Student: The target is eL22z, a protein of the eukaryotic large ribosomal subunit, with this sequence: MSRGGAAVAKGKKKGVSFTIDCSKPVDDKIMEIASLEKFLQERIKVGGKAGALGDSVTITREKSKITVTADGQFSKRYLKYLTKKYLKKHNVRDWLRVIAANKDRNLYELRYFNIAENEGEEED

The starting nanobody, numbered sequentially rather than by an antibody scheme, is: QVQLVESGGALVQPGGSLRLSCAASGFTISYGLFRWYRQAPGKEREWVAGMLVIIGRTSYEDSVKGRFTISRDDARNTVYLQMNSLKPEDTAVYYCNVLVGGDYWGQGTQVTVSS

In silico complex, binder last:
Amino acid sequence: MSRGGAAVAKGKKKGVSFTIDCSKPVDDKIMEIASLEKFLQERIKVGGKAGALGDSVTITREKSKITVTADGQFSKRYLKYLTKKYLKKHNVRDWLRVIAANKDRNLYELRYFNIAENEGEEED
Amino acid sequence: QVQLVESGGALVQPGGSLRLSCAASGFTISYGLFRWYRQAPGKEREWVAGMLVIIGRTSYEDSVKGRFTISRDDARNTVYLQMNSLKPEDTAVYYCNVLVGGDYWGQGTQVTVSS
């Protein structure tokens, strides 16, 4: 209804972008990148309504990476949550973790579980 | 082109053992995520066991852990589910599944645990 009292405010609005790197499971053919992209398009809520992204959220795909760009209404934690839901729905959650990348605050990676990760997940 | 054919389902007494086979064609089982599912009458299909071939990682649903073992024979292009200490609640149609560029299913094989 309101266009926002600041429609003509203060220069350009800076969005946030978060990326999921799915290279490992995609290269190993246990995941299709388009499947995750579609899931995110259908499940991300804007104004409480899933699937109505409009201009507020843009999902782009480059090779095996998906980037979600949003006007500040979208948290990195929400992306992790949705990605975990996707992995559970497709019955791959036991083999894949959503891990924050050490050198890039806006990047998640899908990595495989192993014995050391199980110990690290609870004890490291 | 990818095909999975289950076999080995049978009637077996409680406490017994059975080995299911999942013969694959149209691809080599040297990679992929192989899974077994089961569906009891009136219930939803549920995951039982899985094996991610490239890292050798297996995982099992809690109620079958220690009793069921997933394995493979590359020469026969076949994945197995060894089921030991069978219980009446293991009665179901068992399905083989693989993720390998897509999600593929077999036709199912009936396992019945009853005296």
């Amino acid at each position: 209804m309101s266009r926002g009292g600041a429609a003509v405010a203060k220069g350009k609005k800076k969005g946030v972008s978060f990326t999921i790197d799915c290279s490992k499971p995609v290269d190993d053919k246990i995941m299709e990148i388009a499947s995750l992209e579609k899931f995110l398009q259908e499940r991300i809520k804007v104004g409480g309504k899933a699937g109505a992204l409009g201009d507020s959220v843009t999902i782009t795909r480059e090779k095996s990476k998906i980037t979600v760009t949003a006007d500040g209404q979208f948290s990195k934690r929400y992306l992790k949550y949705l990605t975990k839901k996707y992995l559970k729905k497709h019955n791959v959650r036991d083999w894949l973790r959503v891990i924050a990348a050490n050198k890039d605050r806006n990047l998640y990676e899908l990595r495989y579980f192993n014995i050391a990760e199980n110990e690290g997940e609870e004890e490291d | 082109q990818v095909q999975l054919v289950e076999s080995g389902g049978a009637l077996v007494q409680p406490g017994g053992s059975l080995r299911l086979s999942c013969a694959a064609s149209g691809f080599t089982i040297s990679y992929g995520l192989f899974r077994w599912y089961r569906q009891a009458p009136g219930k939803e299909r549920e995951w039982v066991a899985g094996m991610l071939v490239i890292i050798g990682r297996t995982s099992y649903e809690d109620s079958v852990k220690g009793r069921f073992t997933i394995s493979r024979d590359d020469a026969r292009n076949t994945v197995y589910l060894q089921m030991n200490s069978l219980k009446p609640e293991d009665t179901a149609v068992y399905y083989c599944n693989v993720l390998v560029g897509g999600d593929y299913w077999g036709q199912g094989t009936q396992v019945t645990v009853s005296s």

Where is the site?

Tutor: It is mostly loops, covering the target's Lys24 to Glu32, His90 to Trp95 and Tyr112 to Glu119 regions, with some helix and strand. All structures and effects here are computed, not measured, with each effect based on how a structure prediction model rates the interface.

Student: The first step is G50D, in the nanobody's CDR2. What happens?

Tutor: The starting design, our baseline, has no reliable placement on the target, so Gly50 has no known partners. With aspartate, the modelled interface deteriorates, and the placement stays uncertain.

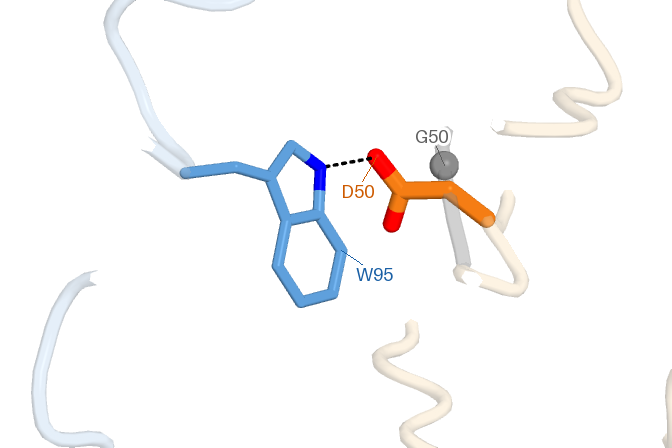
G50D near the target's Trp95, with the old side chain gray, the new one orange and target residues blue. The close-ups each come from a single predicted structure, whose polar contacts are dashed; the text counts only contacts that most of the models share.

Student: And G50H, at the same glycine?

Tutor: Predicted affinity falls, again without a trustworthy pose. Both swaps add a side chain where there was none, so space may be limited, but that is a guess.

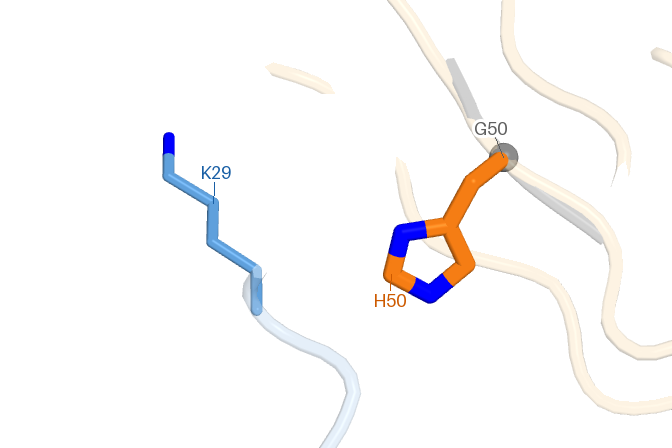
G50H with the target's Lys29, the old binder laid onto the new pose.

Student: What about L52N, also in CDR2?

Tutor: Leu52 has no dependable contacts in this baseline. The variant is predicted to bind more weakly. It trades a hydrophobic side chain for a polar amide, but its pose is too doubtful to show why that matters.

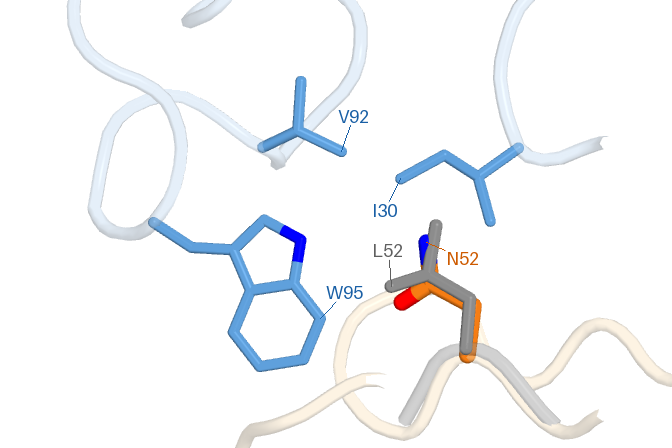
L52N with the target's Ile30, Val92 and Trp95, the old binder laid onto the new pose.

Student: How does L99W do, in CDR3?

Tutor: Leu99's partners are equally unclear. The modelled interface deteriorates, and the bulky indole brings no settled pose.

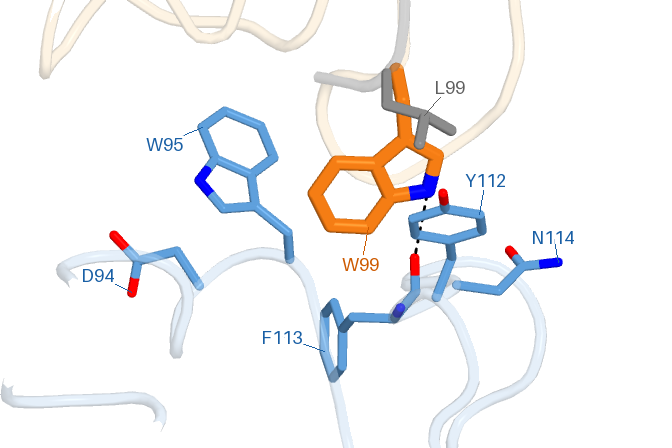
L99W with the target's Asp94, Trp95 and Tyr112 to Asn114, the old binder laid onto the new pose.

Student: I54K puts a positive charge in CDR2. What follows?

Tutor: Ile54 has no contacts we can trust, and predicted affinity is about unchanged. The pose remains unresolved, and the baseline keeps isoleucine.

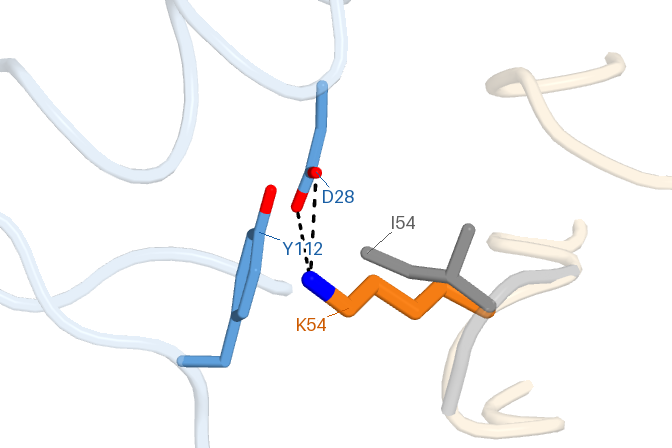
I54K with the target's Asp28 and Tyr112.

Student: And R57Y, which takes a charge out of that loop?

Tutor: Arg57's role is undefined in this baseline. With tyrosine, the nanobody is predicted to bind more weakly, and no reliable contacts emerge to explain it.

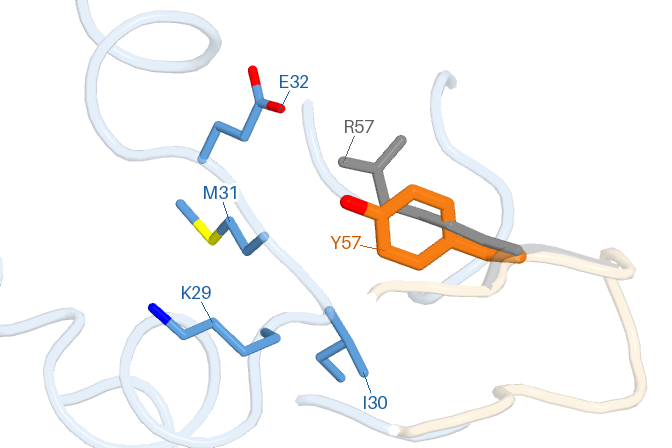
R57Y with the target's Lys29 to Glu32, the old binder laid onto the new pose.

Student: What does M51F do, in CDR2?

Tutor: Met51 also lacks established partners. The modelled interface improves, and this becomes the baseline. There is now a credible pose, in which Phe51 only grazes the target's Trp95. So light a contact hardly explains the gain; perhaps the ring steadies the loop.

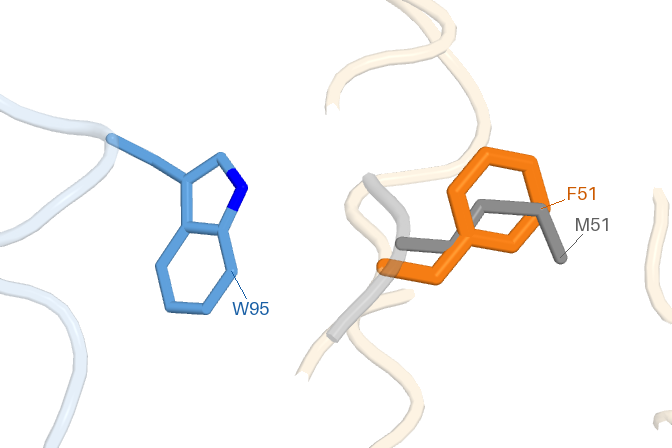
M51F with the target's Trp95.

Student: With Phe51 in place, what about I55T?

Tutor: Ile55, in CDR2, rests against the target's Tyr112. Predicted affinity rises sharply, and the swap is carried forward. Thr55 still lies against Tyr112, while the nanobody's Arg57 gains a hydrogen bond to the backbone of target Asp94. The nanobody's Tyr31 and Leu33 lose their packing against target Lys29 and Ile30, respectively. The smaller, more polar threonine may let the binder settle a little differently.

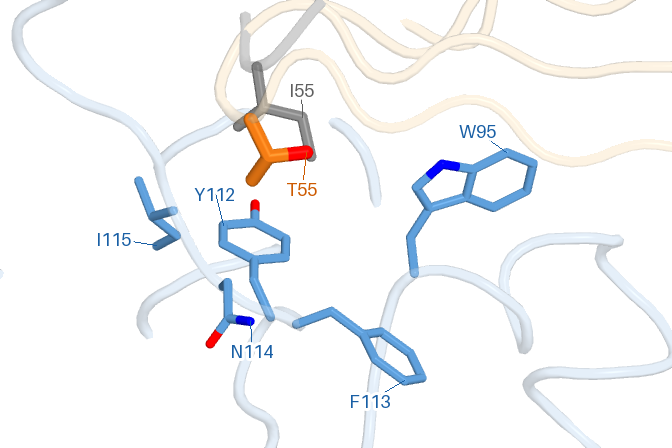
I55T with the target's Trp95 and Tyr112 to Ile115.

Student: How does L99R fare on this baseline?

Tutor: Leu99 sits against the target's Ile30. The variant is predicted to bind much more weakly. Arg99 keeps that contact and even hydrogen-bonds to the Ile30 backbone, but a long, charged side chain probably fits poorly beside this hydrophobic residue. An extra hydrogen bond need not mean a better interface.

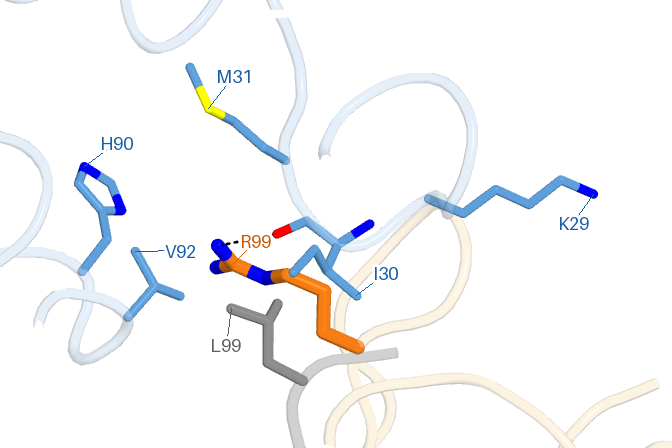
L99R with the target's Lys29 to Met31, His90 and Val92.

Student: And L33E, in CDR1?

Tutor: Leu33 nestles against the target's Val92 and Trp95. The modelled interface deteriorates badly, and the pose becomes unreliable. Burying a carboxylate against those nonpolar side chains would likely cost it water without offering a partner in return.

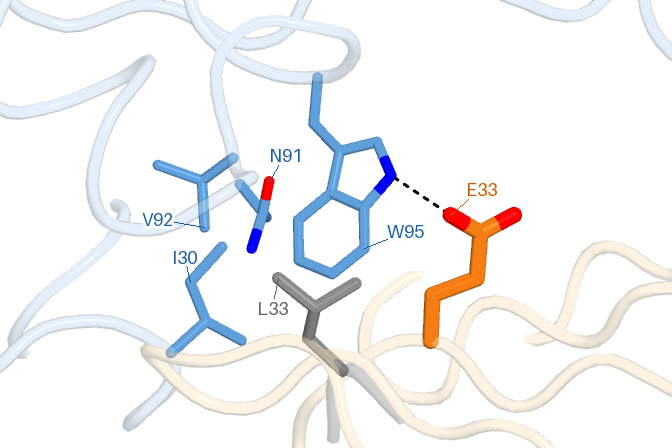
L33E with the target's Ile30, Asn91, Val92 and Trp95.

Student: What about R35F, two residues along?

Tutor: Arg35 hydrogen-bonds to the backbone of the target's His90 and Asn91. Predicted affinity falls steeply, and no dependable pose remains. A phenyl ring cannot donate those hydrogen bonds, which is the likely cause.

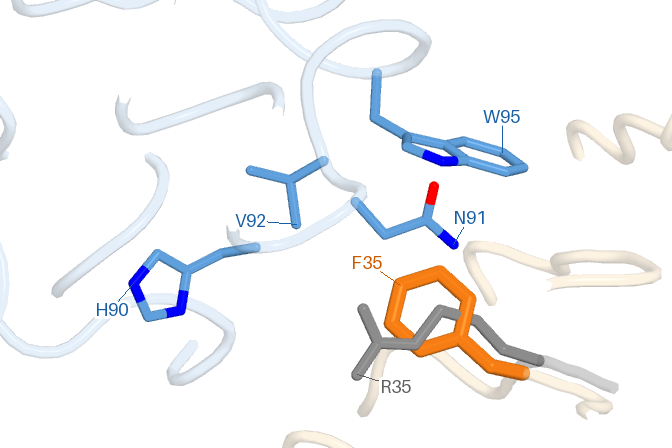
R35F with the target's His90, Asn91, Val92 and Trp95.

Student: What does R57W do?

Tutor: Arg57 now hydrogen-bonds to the backbone of target Asp94, bonds through its own backbone to Trp95, and lies along Trp95 and Phe113. With tryptophan, the design is predicted to bind far more weakly, and its placement turns uncertain. Like tyrosine earlier, a rigid ring probably cannot match arginine's flexible stem and hydrogen-bonding tip.

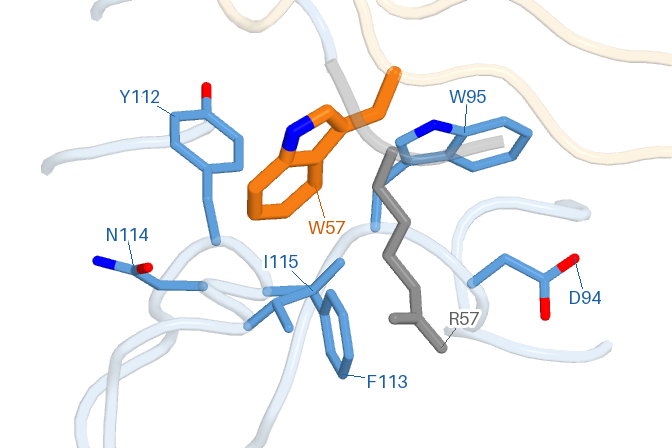
R57W with the target's Asp94, Trp95 and Tyr112 to Ile115.

Student: L99F keeps position 99 hydrophobic. How does it do?

Tutor: It replaces the leucine touching target Ile30, and the modelled interface deteriorates greatly. The pose is no longer credible. Tryptophan, arginine and phenylalanine are all larger than leucine and all do worse, which suggests a tight space.

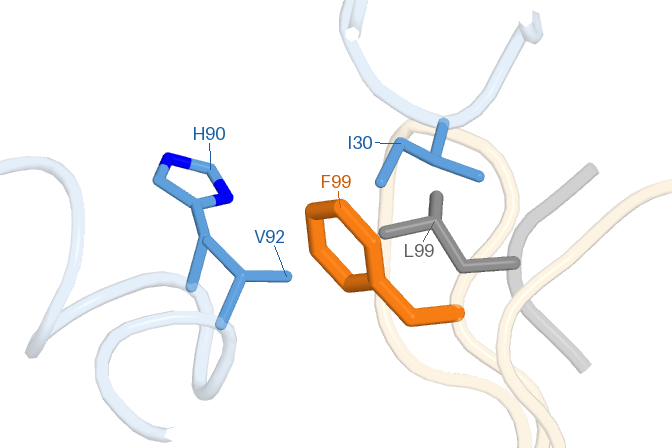
L99F with the target's Ile30, His90 and Val92.

Student: And R35K, which keeps the charge?

Tutor: Arg35's partners are the backbone of target His90 and Asn91. Predicted affinity falls a long way. Lys35 reaches His90 but not Asn91, so charge alone seems insufficient; arginine's broad guanidinium group can bridge both.

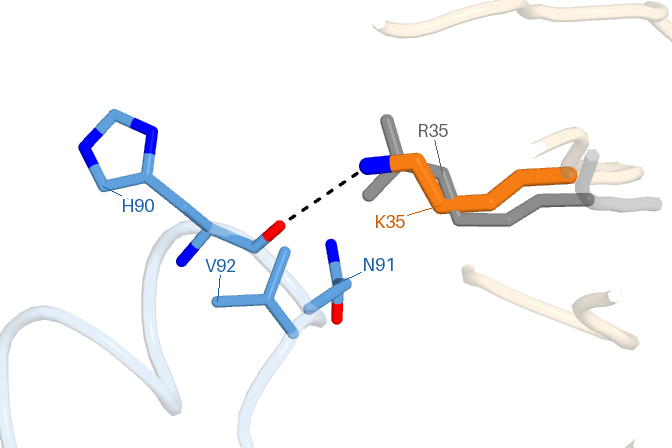
R35K with the target's His90, Asn91 and Val92.

Student: What happens with V100D, in CDR3?

Tutor: Val100 just brushes the target's Lys29. The variant is predicted to bind much more weakly. Asp100 only skims target Asp28 and Lys29, with no salt bridge, and the nanobody's Tyr37 loses its packing against target Asn91. Repulsion from Asp28 may contribute.

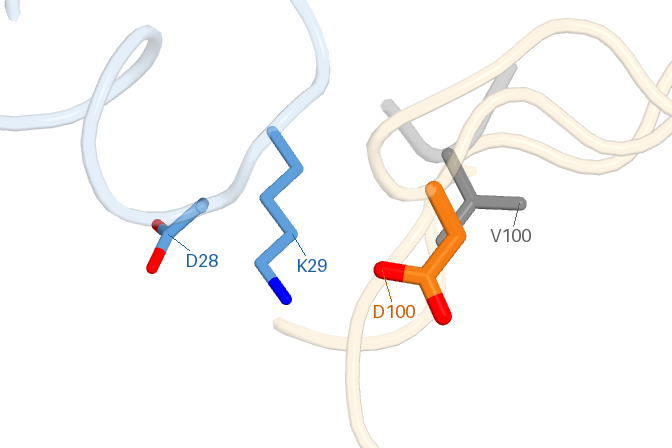
V100D with the target's Asp28 and Lys29.

Student: And V100P?

Tutor: Starting from the same faint contact with Lys29, the modelled interface deteriorates sharply. Pro100 lies more fully against that lysine, but the nanobody's Gly101 loses its backbone-to-backbone hydrogen bond with it. Proline's constrained ring probably bends the loop out of register.

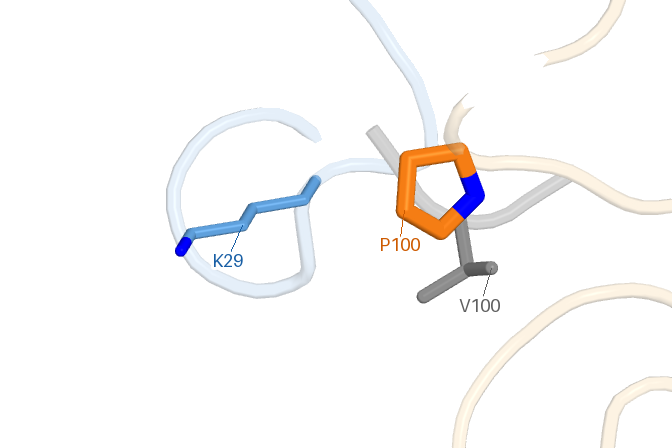
V100P with the target's Lys29.

Student: What about V100W?

Tutor: Again the swap replaces a valine that hardly reaches Lys29. This design is predicted to bind more tightly and becomes the baseline. Trp100 leans on Lys29, and the Gly101 hydrogen bond survives. A broad indole plausibly covers the lysine's hydrocarbon stem without proline's backbone constraint.

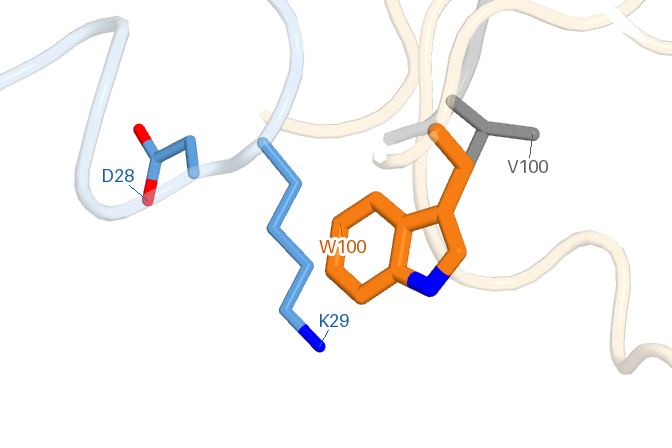
V100W with the target's Asp28 and Lys29.

Student: With Trp100 kept, how does L33F do?

Tutor: Leu33 still contacts the target's Val92 and Trp95. Predicted affinity falls heavily. Phe33 keeps both and adds Ile30, but the nanobody's Arg35 loses its hydrogen bond to the Asn91 backbone. The ring may crowd that arginine, so with the glutamate result, this position seems to need both modest size and nonpolar character.

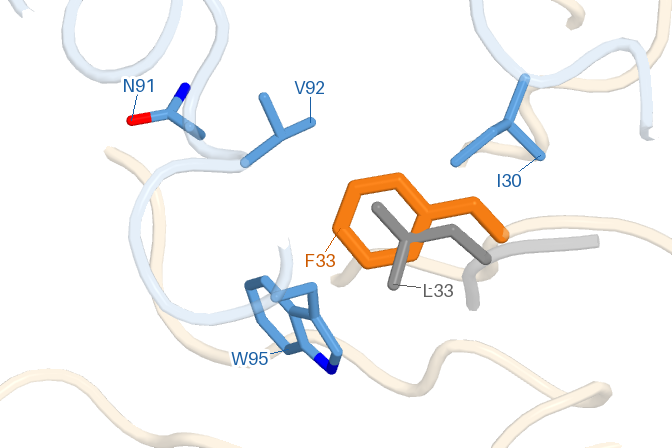
L33F with the target's Ile30, Asn91, Val92 and Trp95.

Student: And S59Y, in CDR2?

Tutor: Ser59 hydrogen-bonds to the target's Asp94 and sits close against it and Trp95. The modelled interface deteriorates severely, leaving no trustworthy pose. Tyrosine has a hydroxyl too, but probably holds it too far out, on a ring too big for the space.

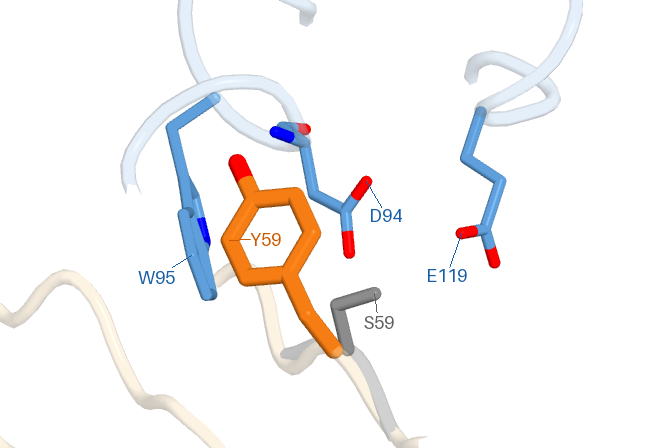
S59Y with the target's Asp94, Trp95 and Glu119, the variant laid onto the earlier design's pose.

Student: Which design is best overall?

Tutor: The one carrying M51F/I55T/V100W, which has a confident modelled interface and is predicted to bind far more tightly than the start: QVQLVESGGALVQPGGSLRLSCAASGFTISYGLFRWYRQAPGKEREWVAGFLVITGRTSYEDSVKGRFTISRDDARNTVYLQMNSLKPEDTAVYYCNVLWGGDYWGQGTQVTVSS

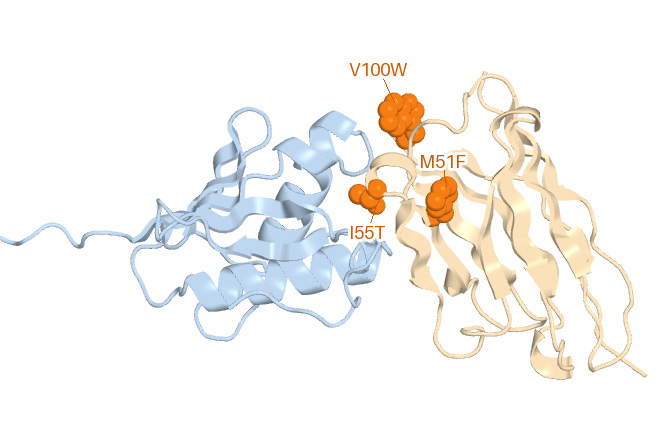
The final complex, with the target pale blue, the binder pale orange and side chains that differ from the start as orange spheres.

Student: What does this target want from a binder?

Tutor: The predictions favor nonpolar cover for the target's Ile30, Val92 and Trp95, supplied by the nanobody's Leu33, Trp47, Leu52 and Leu99. Around that, they favor well-placed hydrogen bonds. The nanobody's Arg35 reaches the backbone of target His90 and Asn91, Tyr37 bonds to Asn91, and the small Ser59 bonds to Asp94. Its Arg57 reaches the backbone of target Asp94, Asn114 and Glu117 while lying along Trp95 and Phe113.

Beside the target's Tyr112, which binder residues Leu52, Ile54 and Thr55 touch, threonine is preferred to isoleucine at 55. Phenylalanine is preferred to methionine at 51, perhaps indirectly. Against target Lys29, the predictions favor tryptophan at 100 with Gly101's backbone bond intact.

They argue against larger or charged side chains at binder positions 33 and 99, aromatic rings at 35, 57 and 59, lysine at 35, and aspartate or proline at 100. Added contact is a poor trade when it costs one of those backbone hydrogen bonds.